Biochemist: The target is a thioredoxin family protein from Myxococcia: MAHTIDILFFDGCPHVERARRVVRLAIAWAGVAEPVAIREIRVADDGEARSRRFLGSPTVRVDDCDVDATGGRRDDFGIQCRIYETDGRLVPAPPVEWIVAALCRQVVRSCARP

The starting binder is a nanobody: QVQLVESGGGSVQAGGSLRLSCAASGYTLSNYIMGWFRQAPGKEREGVAALIAADGVTYYADSVKGRFTVSLDNAKNTVYLQMNSLKPEDTALYYCAAFPPEKDGEVFLREFDYWGQGTQVTVSA

Predicted complex (target, then binder):
Amino acid sequence: MAHTIDILFFDGCPHVERARRVVRLAIAWAGVAEPVAIREIRVADDGEARSRRFLGSPTVRVDDCDVDATGGRRDDFGIQCRIYETDGRLVPAPPVEWIVAALCRQVVRSCARP
Amino acid sequence: QVQLVESGGGSVQAGGSLRLSCAASGYTLSNYIMGWFRQAPGKEREGVAALIAADGVTYYADSVKGRFTVSLDNAKNTVYLQMNSLKPEDTALYYCAAFPPEKDGEVFLREFDYWGQGTQVTVSA
Repeated sequence: MAHTIDILFFDGCPHVERARRVVRLAIAWAGVAEPVAIREIRVADDGEARSRRFLGSPTVRVDDCDVDATGGRRDDFGIQCRIYETDGRLVPAPPVEWIVAALCRQVVRSCARP
Repeated sequence: QVQLVESGGGSVQAGGSLRLSCAASGYTLSNYIMGWFRQAPGKEREGVAALIAADGVTYYADSVKGRFTVSLDNAKNTVYLQMNSLKPEDTALYYCAAFPPEKDGEVFLREFDYWGQGTQVTVSA
């Protein structure tokens, strides 16, 4: 099953490189049968952040679904850093395991959740 | 040409420990995503542990969490897999793999680019 991964970021975010690396690890680890397309999407200002429902940088979506299951409850869109919580720790990019889980699920190609 | 050479395999009794090493030549590991994989006879190869050196990110298969630890020694350009509390089901040929970080844009990605020849780990009951 072919996948698309979107990495949304603002210019100058110090954590976008970490997002790139964890995405690449997740793809390699998951061993998916089809190649995965990676798209990097620059979010320029708060207006675009609202239109793209961008909660902060970096944001990672697999097949249009945010890899953070709790992200759909939030509406604080903006040009800002995004912090993730996993195993009682705060990290500046999505954990690898969330992306691996998204790649291994047999889900519809798009997610209705913002 | 990137070359990865594993060592440190062997035979141990259940409950024992081994440390695998993966020495790299032809490049510097600190910019790579590194992984340990294993394959038992008649089974598919599976991921064991992985490391992103630049971020200090580690990731483990559920079956080895709490027992195995992956680490990098930059000075020796070597990745280690410390295996504690070994079980018979850990018996396999263990491979080191590397995935360069510079593949990006619209490039489609599926697997690690470089693989070692493997080192055998055998755990007796």

Where does it sit?

Structural biologist: Every structure and binding verdict here is a computed prediction, not a measurement. With each chain numbered sequentially, CDR1 and CDR2 cover a helical face including target Arg18, Arg21, Val22, Leu25, Trp29 and Val96. CDR3 reaches from target Arg24 across the neighbouring loop to strand residue Ile38.

Biochemist: Claim: Ile52Pro + Tyr59Asp makes a better binder. Agree or disagree?

Structural biologist: Disagree; predicted binding is far worse. In CDR2, Ile52 rests on target Arg21, Val22 and Leu25, and Tyr59 on target Trp29, Val96, Glu97 and Val100. The candidate cannot be placed reliably, perhaps because these swaps sacrifice nonpolar packing.

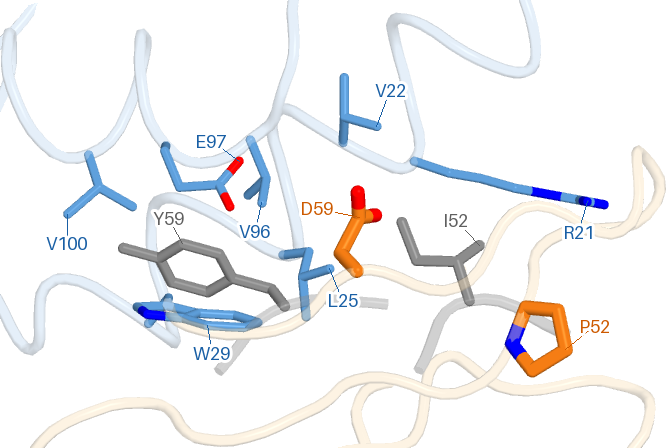
Ile52Pro + Tyr59Asp near target Leu25 and Trp29, with old side chains gray, new ones orange and target residues blue. Each close-up shows one of several predicted models, with close polar atoms joined by dashes; the text counts only contacts that most of the models share.

Biochemist: Is Ile52Val + Tyr59Asn a weaker or stronger partner?

Structural biologist: Far weaker, the prediction says, with no trustworthy pose. Both side chains shrink, which may leave those same patches poorly covered.

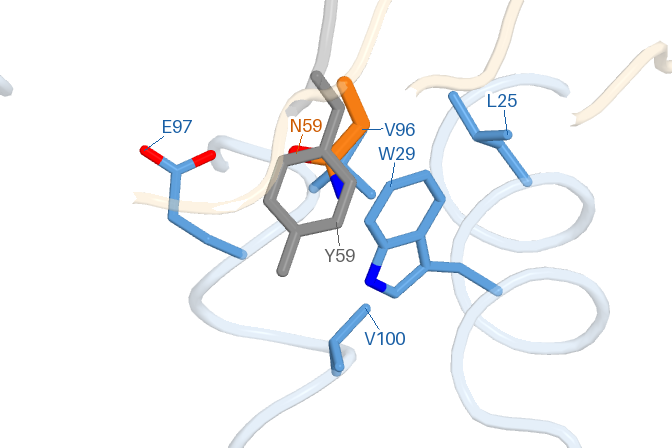
Tyr59Asn near target Trp29, Val96 and Val100.

Biochemist: How does Pro100Asn + Lys103Leu compare with the start?

Structural biologist: It is predicted to outperform it greatly, becoming the best design so far. In CDR3, Pro100 grazed target Arg24 and Lys103's backbone hydrogen-bonded to it; neither replacement makes lasting contact. Elsewhere, Phe108 gains a backbone hydrogen bond with target Val36, Arg110 meets target Ala28, and Lys65 forms a salt bridge with target Asp87. The benefit may come from reshaping the loop.

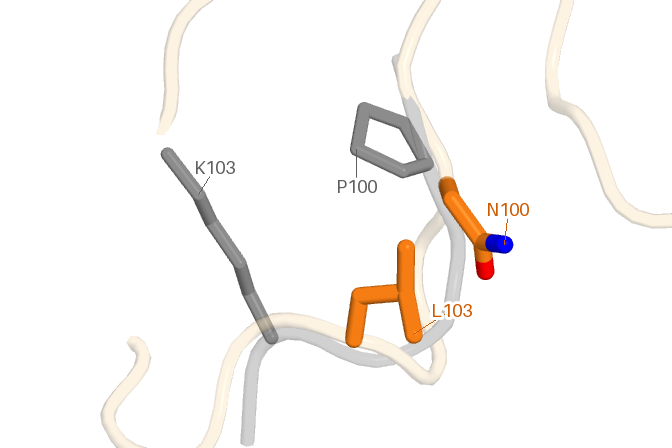
Pro100Asn + Lys103Leu, with the old binder laid onto the new pose and no target residue close enough to draw.

Biochemist: Does Ile33Phe + Val57Met + Pro101Leu + Phe108His weaken or strengthen that design's grip?

Structural biologist: It greatly weakens the predicted grip. Phe33 still meets target Leu25, but the pose shifts. Binder position 57 moves from target Arg18 to Val22, position 101 largely leaves target Arg21 and Arg24, and position 108 trades its bond with target Val36 for contact with Pro35.

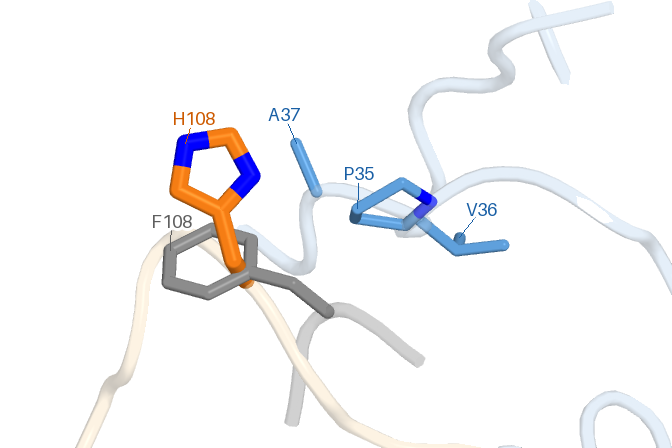
Phe108His near target Pro35, Val36 and Ala37.

Biochemist: Would I regret ordering Ile52Leu + Phe108Leu?

Structural biologist: Probably; modelled binding gets far worse. Leu52 keeps isoleucine's partners, while Leu108 only brushes target Pro35 and Val36, without the backbone bond. The links from Lys65 to target Asp87 and Arg110 to target Ala28 also go. Neither swap can be blamed alone.

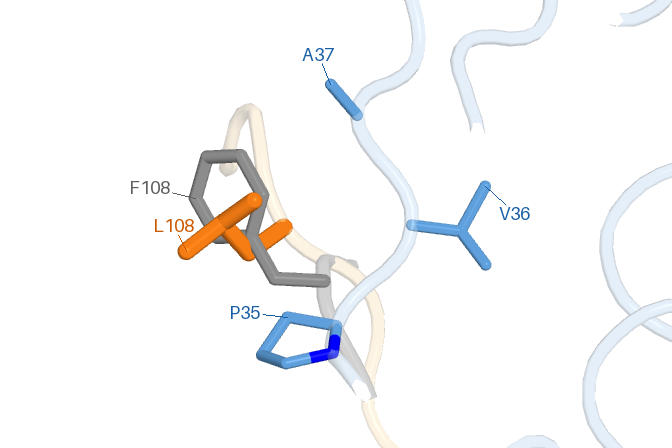
Phe108Leu near target Pro35, Val36 and Ala37.

Biochemist: How does binding shift, if at all, with Asp55Ala + Tyr59Ile?

Structural biologist: Sharply downward, by prediction. Ala55's backbone hydrogen-bonds to target Arg18, but without aspartate's charge the salt bridge to target Arg21 is gone. Ile59 no longer reaches target Val100. Both losses plausibly matter.

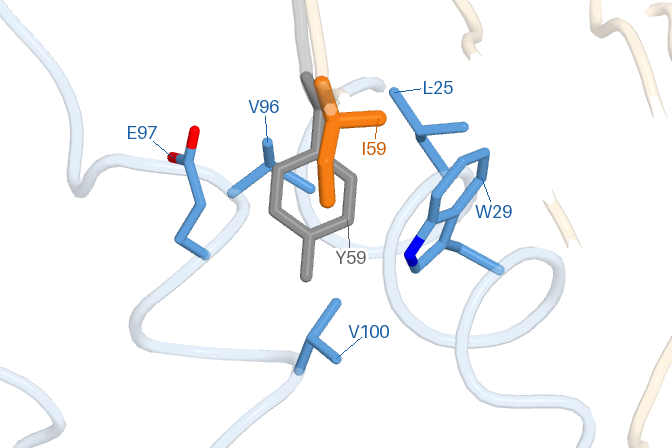
Tyr59Ile near target Trp29, Val96 and Val100.

Biochemist: Claim: Ile33Leu + Ala50Leu + Pro101Ile + Phe108Lys beats the best design so far. Agree?

Structural biologist: Disagree; it is computed to bind far worse, with no dependable pose. Little Ala50 sat against target Leu25 and Trp29, so leucine may crowd that spot, though any of the swaps could contribute.

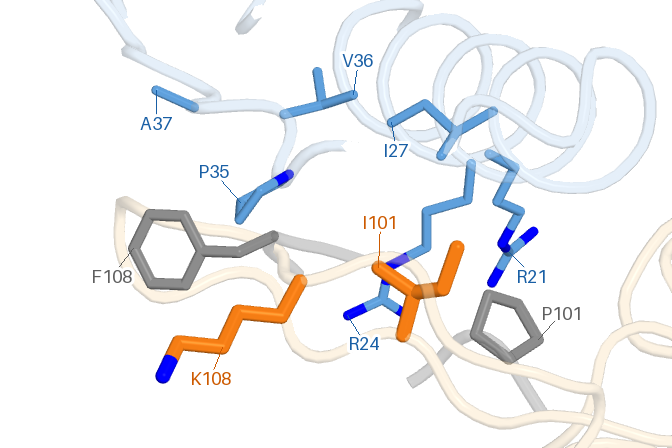
Pro101Ile + Phe108Lys near target Arg21, Arg24 and Val36.

Biochemist: Is Tyr59His + Phe108Asn a weaker or stronger partner?

Structural biologist: Apparently neither in the prediction, so it is not kept. His59 loses target Val100 but retains tyrosine's other partners and hydrogen-bonds to target Trp29. Asn108 loses the bond with target Val36, suggesting that bond is dispensable or compensated here.

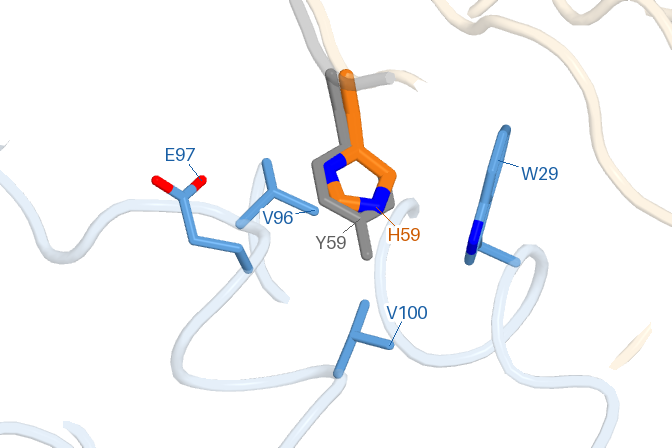
Tyr59His near target Trp29, Val96 and Glu97.

Biochemist: Evaluate Ile52Val + Phe112His.

Structural biologist: It is expected to fall far short of the best design so far. Val52 keeps target Arg21 but loses Val22 and Leu25, and in CDR3, His112 gives up phenylalanine's contact with target Ala28. Reduced hydrophobic packing is a likely cause.

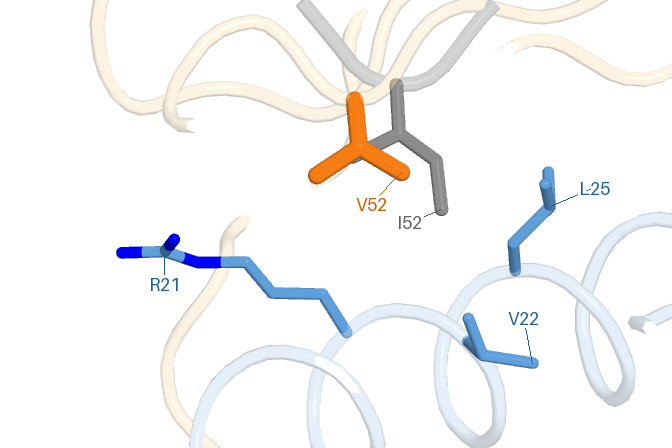
Ile52Val near target Arg21, Val22 and Leu25.

Biochemist: Does Ile52Pro + Leu109Pro loosen or tighten the grip?

Structural biologist: It loosens the modelled grip severely. Pro52 loses isoleucine's hold on the helix, and binder position 109 moves from target Val32 to Pro35. Asp55's salt bridge with target Arg21 also breaks; rigid prolines may distort the loops.

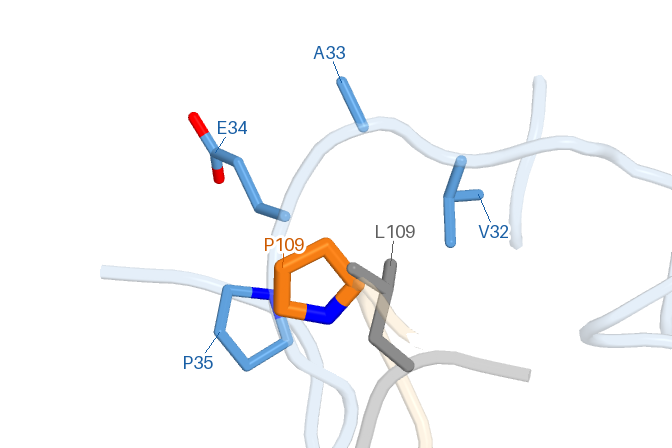
Leu109Pro near target Val32 and Pro35.

Biochemist: Is Ala54Phe + Asp55Trp + Tyr59Asn + Leu109Tyr an order I'd regret?

Structural biologist: Probably; predicted binding drops steeply. Phe54 loses alanine's contact with target Arg21, Trp55 touches that arginine without a salt bridge, and Asn59 keeps only target Trp29 and Val96. Tyr109 gains a hydrogen bond to target Ala33's backbone, apparently too little compensation.

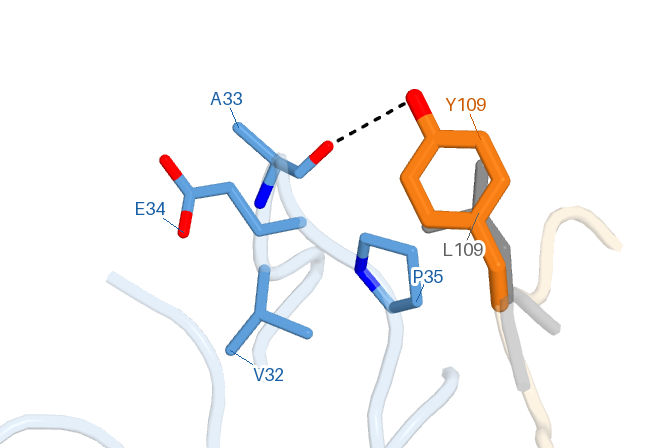
Leu109Tyr near target Ala33, Glu34 and Pro35.

Biochemist: Does binding shift with Val57Asn + Tyr59Arg?

Structural biologist: It shifts far downward in the prediction, and no reliable pose emerges. Val57 lay against target Arg18, and Tyr59 on a mostly hydrophobic patch, where burying arginine's charge could be costly.

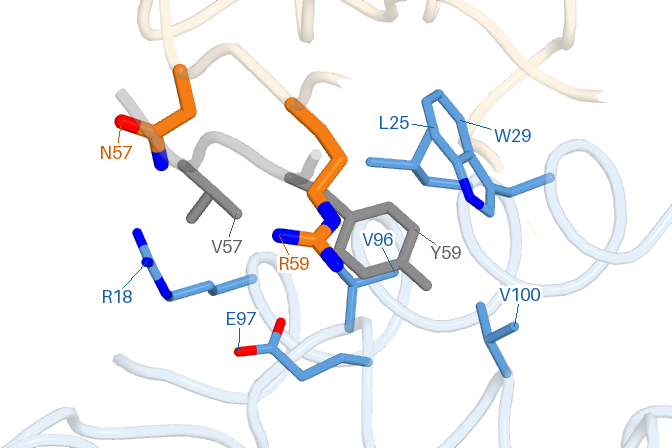
Val57Asn + Tyr59Arg near target Arg18, Trp29 and Val96.

Biochemist: Claim: Val57Ile + Leu109Phe beats the best design so far. Agree?

Structural biologist: Agree; it is predicted to bind better, and both swaps carry forward. Ile57 stays on target Arg18. Whereas Leu109 touched target Val32, Phe109 lies against target Arg24 and Ile27 and pairs its backbone with target Val36. The ring may fit well between helix and loop, though its effect is not isolated.

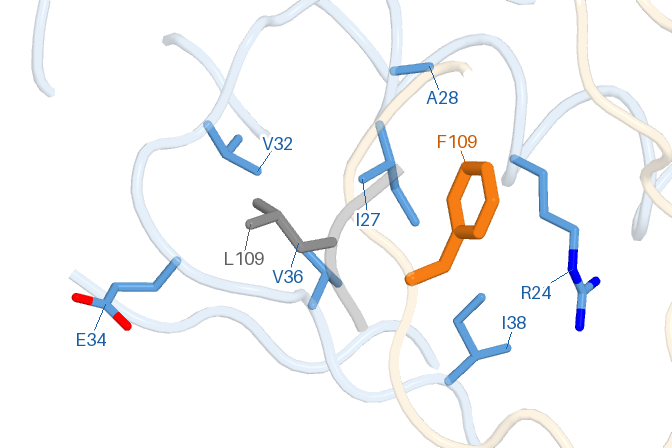
Leu109Phe near target Arg24, Ile27 and Val36.

Biochemist: Is Asp55Asn + Tyr59Gly + Glu106Leu + Glu111Lys a weaker or stronger partner?

Structural biologist: Far weaker, as modelled, with no credible placement. The glutamates only skimmed target Arg24 and Ala28, so I suspect the loss of Asp55's charge and Tyr59's ring. Removing acids near the target's arginines could also hurt.

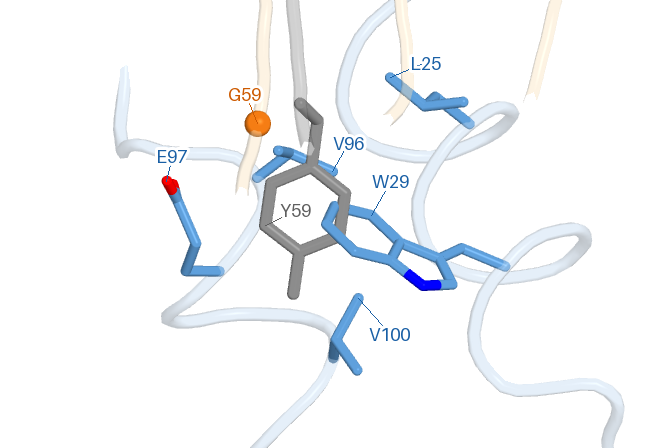
Tyr59Gly near target Trp29, Val96 and Val100.

Biochemist: How does Ala53Val + Ala54Arg + Asp104Val + Val107Ser compare with the best design so far?

Structural biologist: It is predicted to outperform it, and takes its place. Binder position 53 still lacks steady contact, Arg54 keeps target Arg21, Val104 now grazes target Arg24, and Ser107 retains valine's backbone bond with target Ile38. These similar contacts don't explain the gain.

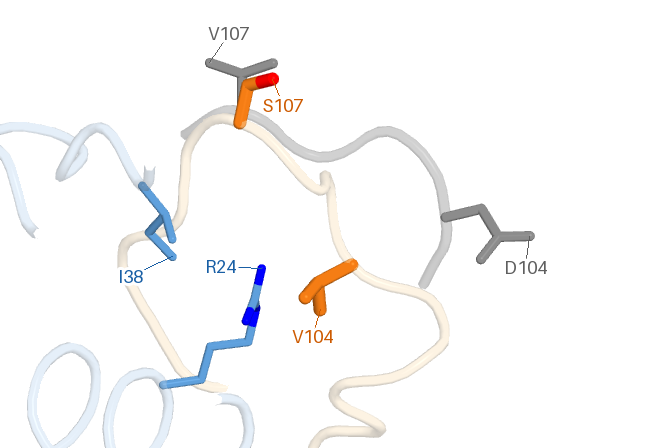
Asp104Val + Val107Ser near target Arg24 and Ile38.

Biochemist: Would I regret ordering Ile52Arg + Glu111Leu?

Structural biologist: Probably; computed binding gets far worse, and the pose is uncertain. Glu111 hardly met target Ala28, but Arg52 would put a long, positive side chain on isoleucine's patch beside target Arg21, a plausible mismatch.

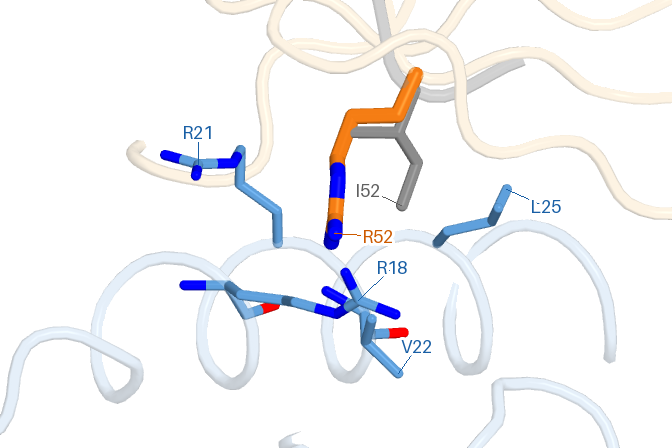
Ile52Arg laid onto the earlier design's pose, near target Arg18, Arg21 and Leu25.

Biochemist: How does binding shift, if at all, with Ile33Val + Ile57Tyr?

Structural biologist: Downward, the prediction says. In CDR1, the shorter Val33 keeps target Leu25 but loses Arg21. Tyr57 leaves target Arg18 to hydrogen-bond with target Val96's backbone, perhaps disturbing Tyr59, which loses target Val100.

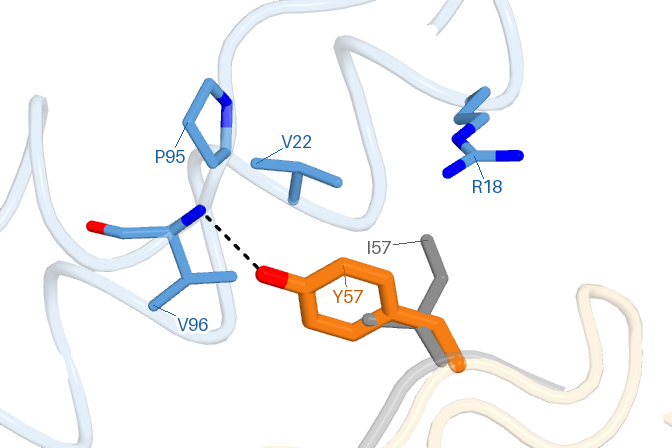
Ile57Tyr near target Arg18 and Val96.

Biochemist: Claim: Ile33Leu + Ile52Glu is a better binder. Agree?

Structural biologist: Disagree; this candidate is predicted to bind far worse. Leu33 keeps only target Leu25. Glu52 gains a salt bridge with target Arg21 but abandons target Val22 and Leu25, suggesting that charge pairing does not replace nonpolar packing here.

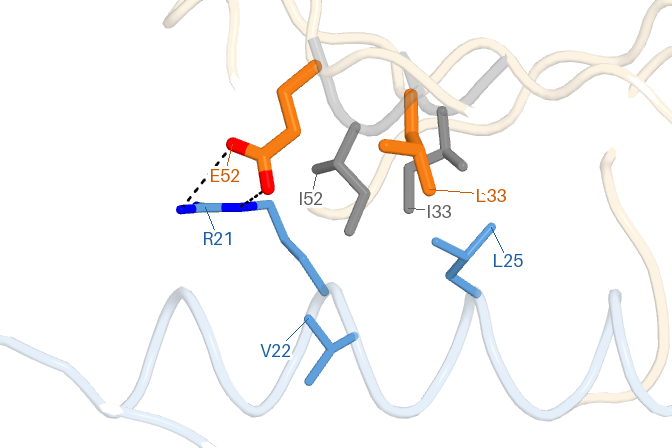
Ile33Leu + Ile52Glu near target Arg21, Val22 and Leu25.

Biochemist: Which design comes out best?

Structural biologist: The one combining Ala53Val + Ala54Arg + Val57Ile + Pro100Asn + Lys103Leu + Asp104Val + Val107Ser + Leu109Phe. Its interface is confidently modelled, and its predicted binding is far better than the start's: QVQLVESGGGSVQAGGSLRLSCAASGYTLSNYIMGWFRQAPGKEREGVAALIVRDGITYYADSVKGRFTVSLDNAKNTVYLQMNSLKPEDTALYYCAAFNPELVGESFFREFDYWGQGTQVTVSA

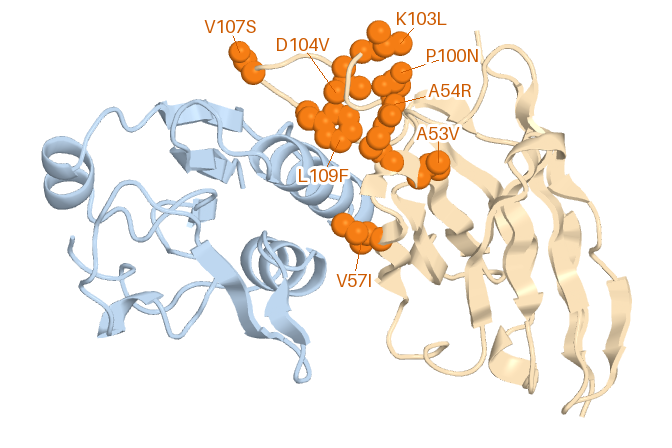
The final complex, target pale blue and binder pale orange, with side chains that differ from the start as orange spheres.

Biochemist: What does this target want from a binder?

Structural biologist: The predictions favor nonpolar Ile33, Ala50 and Ile52 around target Leu25, acidic Asp55 opposite target Arg21, and a ring at binder position 59 against target Trp29: tyrosine, or possibly histidine. In CDR3, they favor aromatic Phe109 and Phe112 against the helix, with backbone bonds from Ser107 and Phe109 to target Ile38 and Val36 respectively.

They disfavor proline or charge at binder position 52, where even candidates with valine or leucine fare badly, and losing Asp55's charge or the ring at 59. Since every candidate combines swaps, these single-position preferences remain inferences.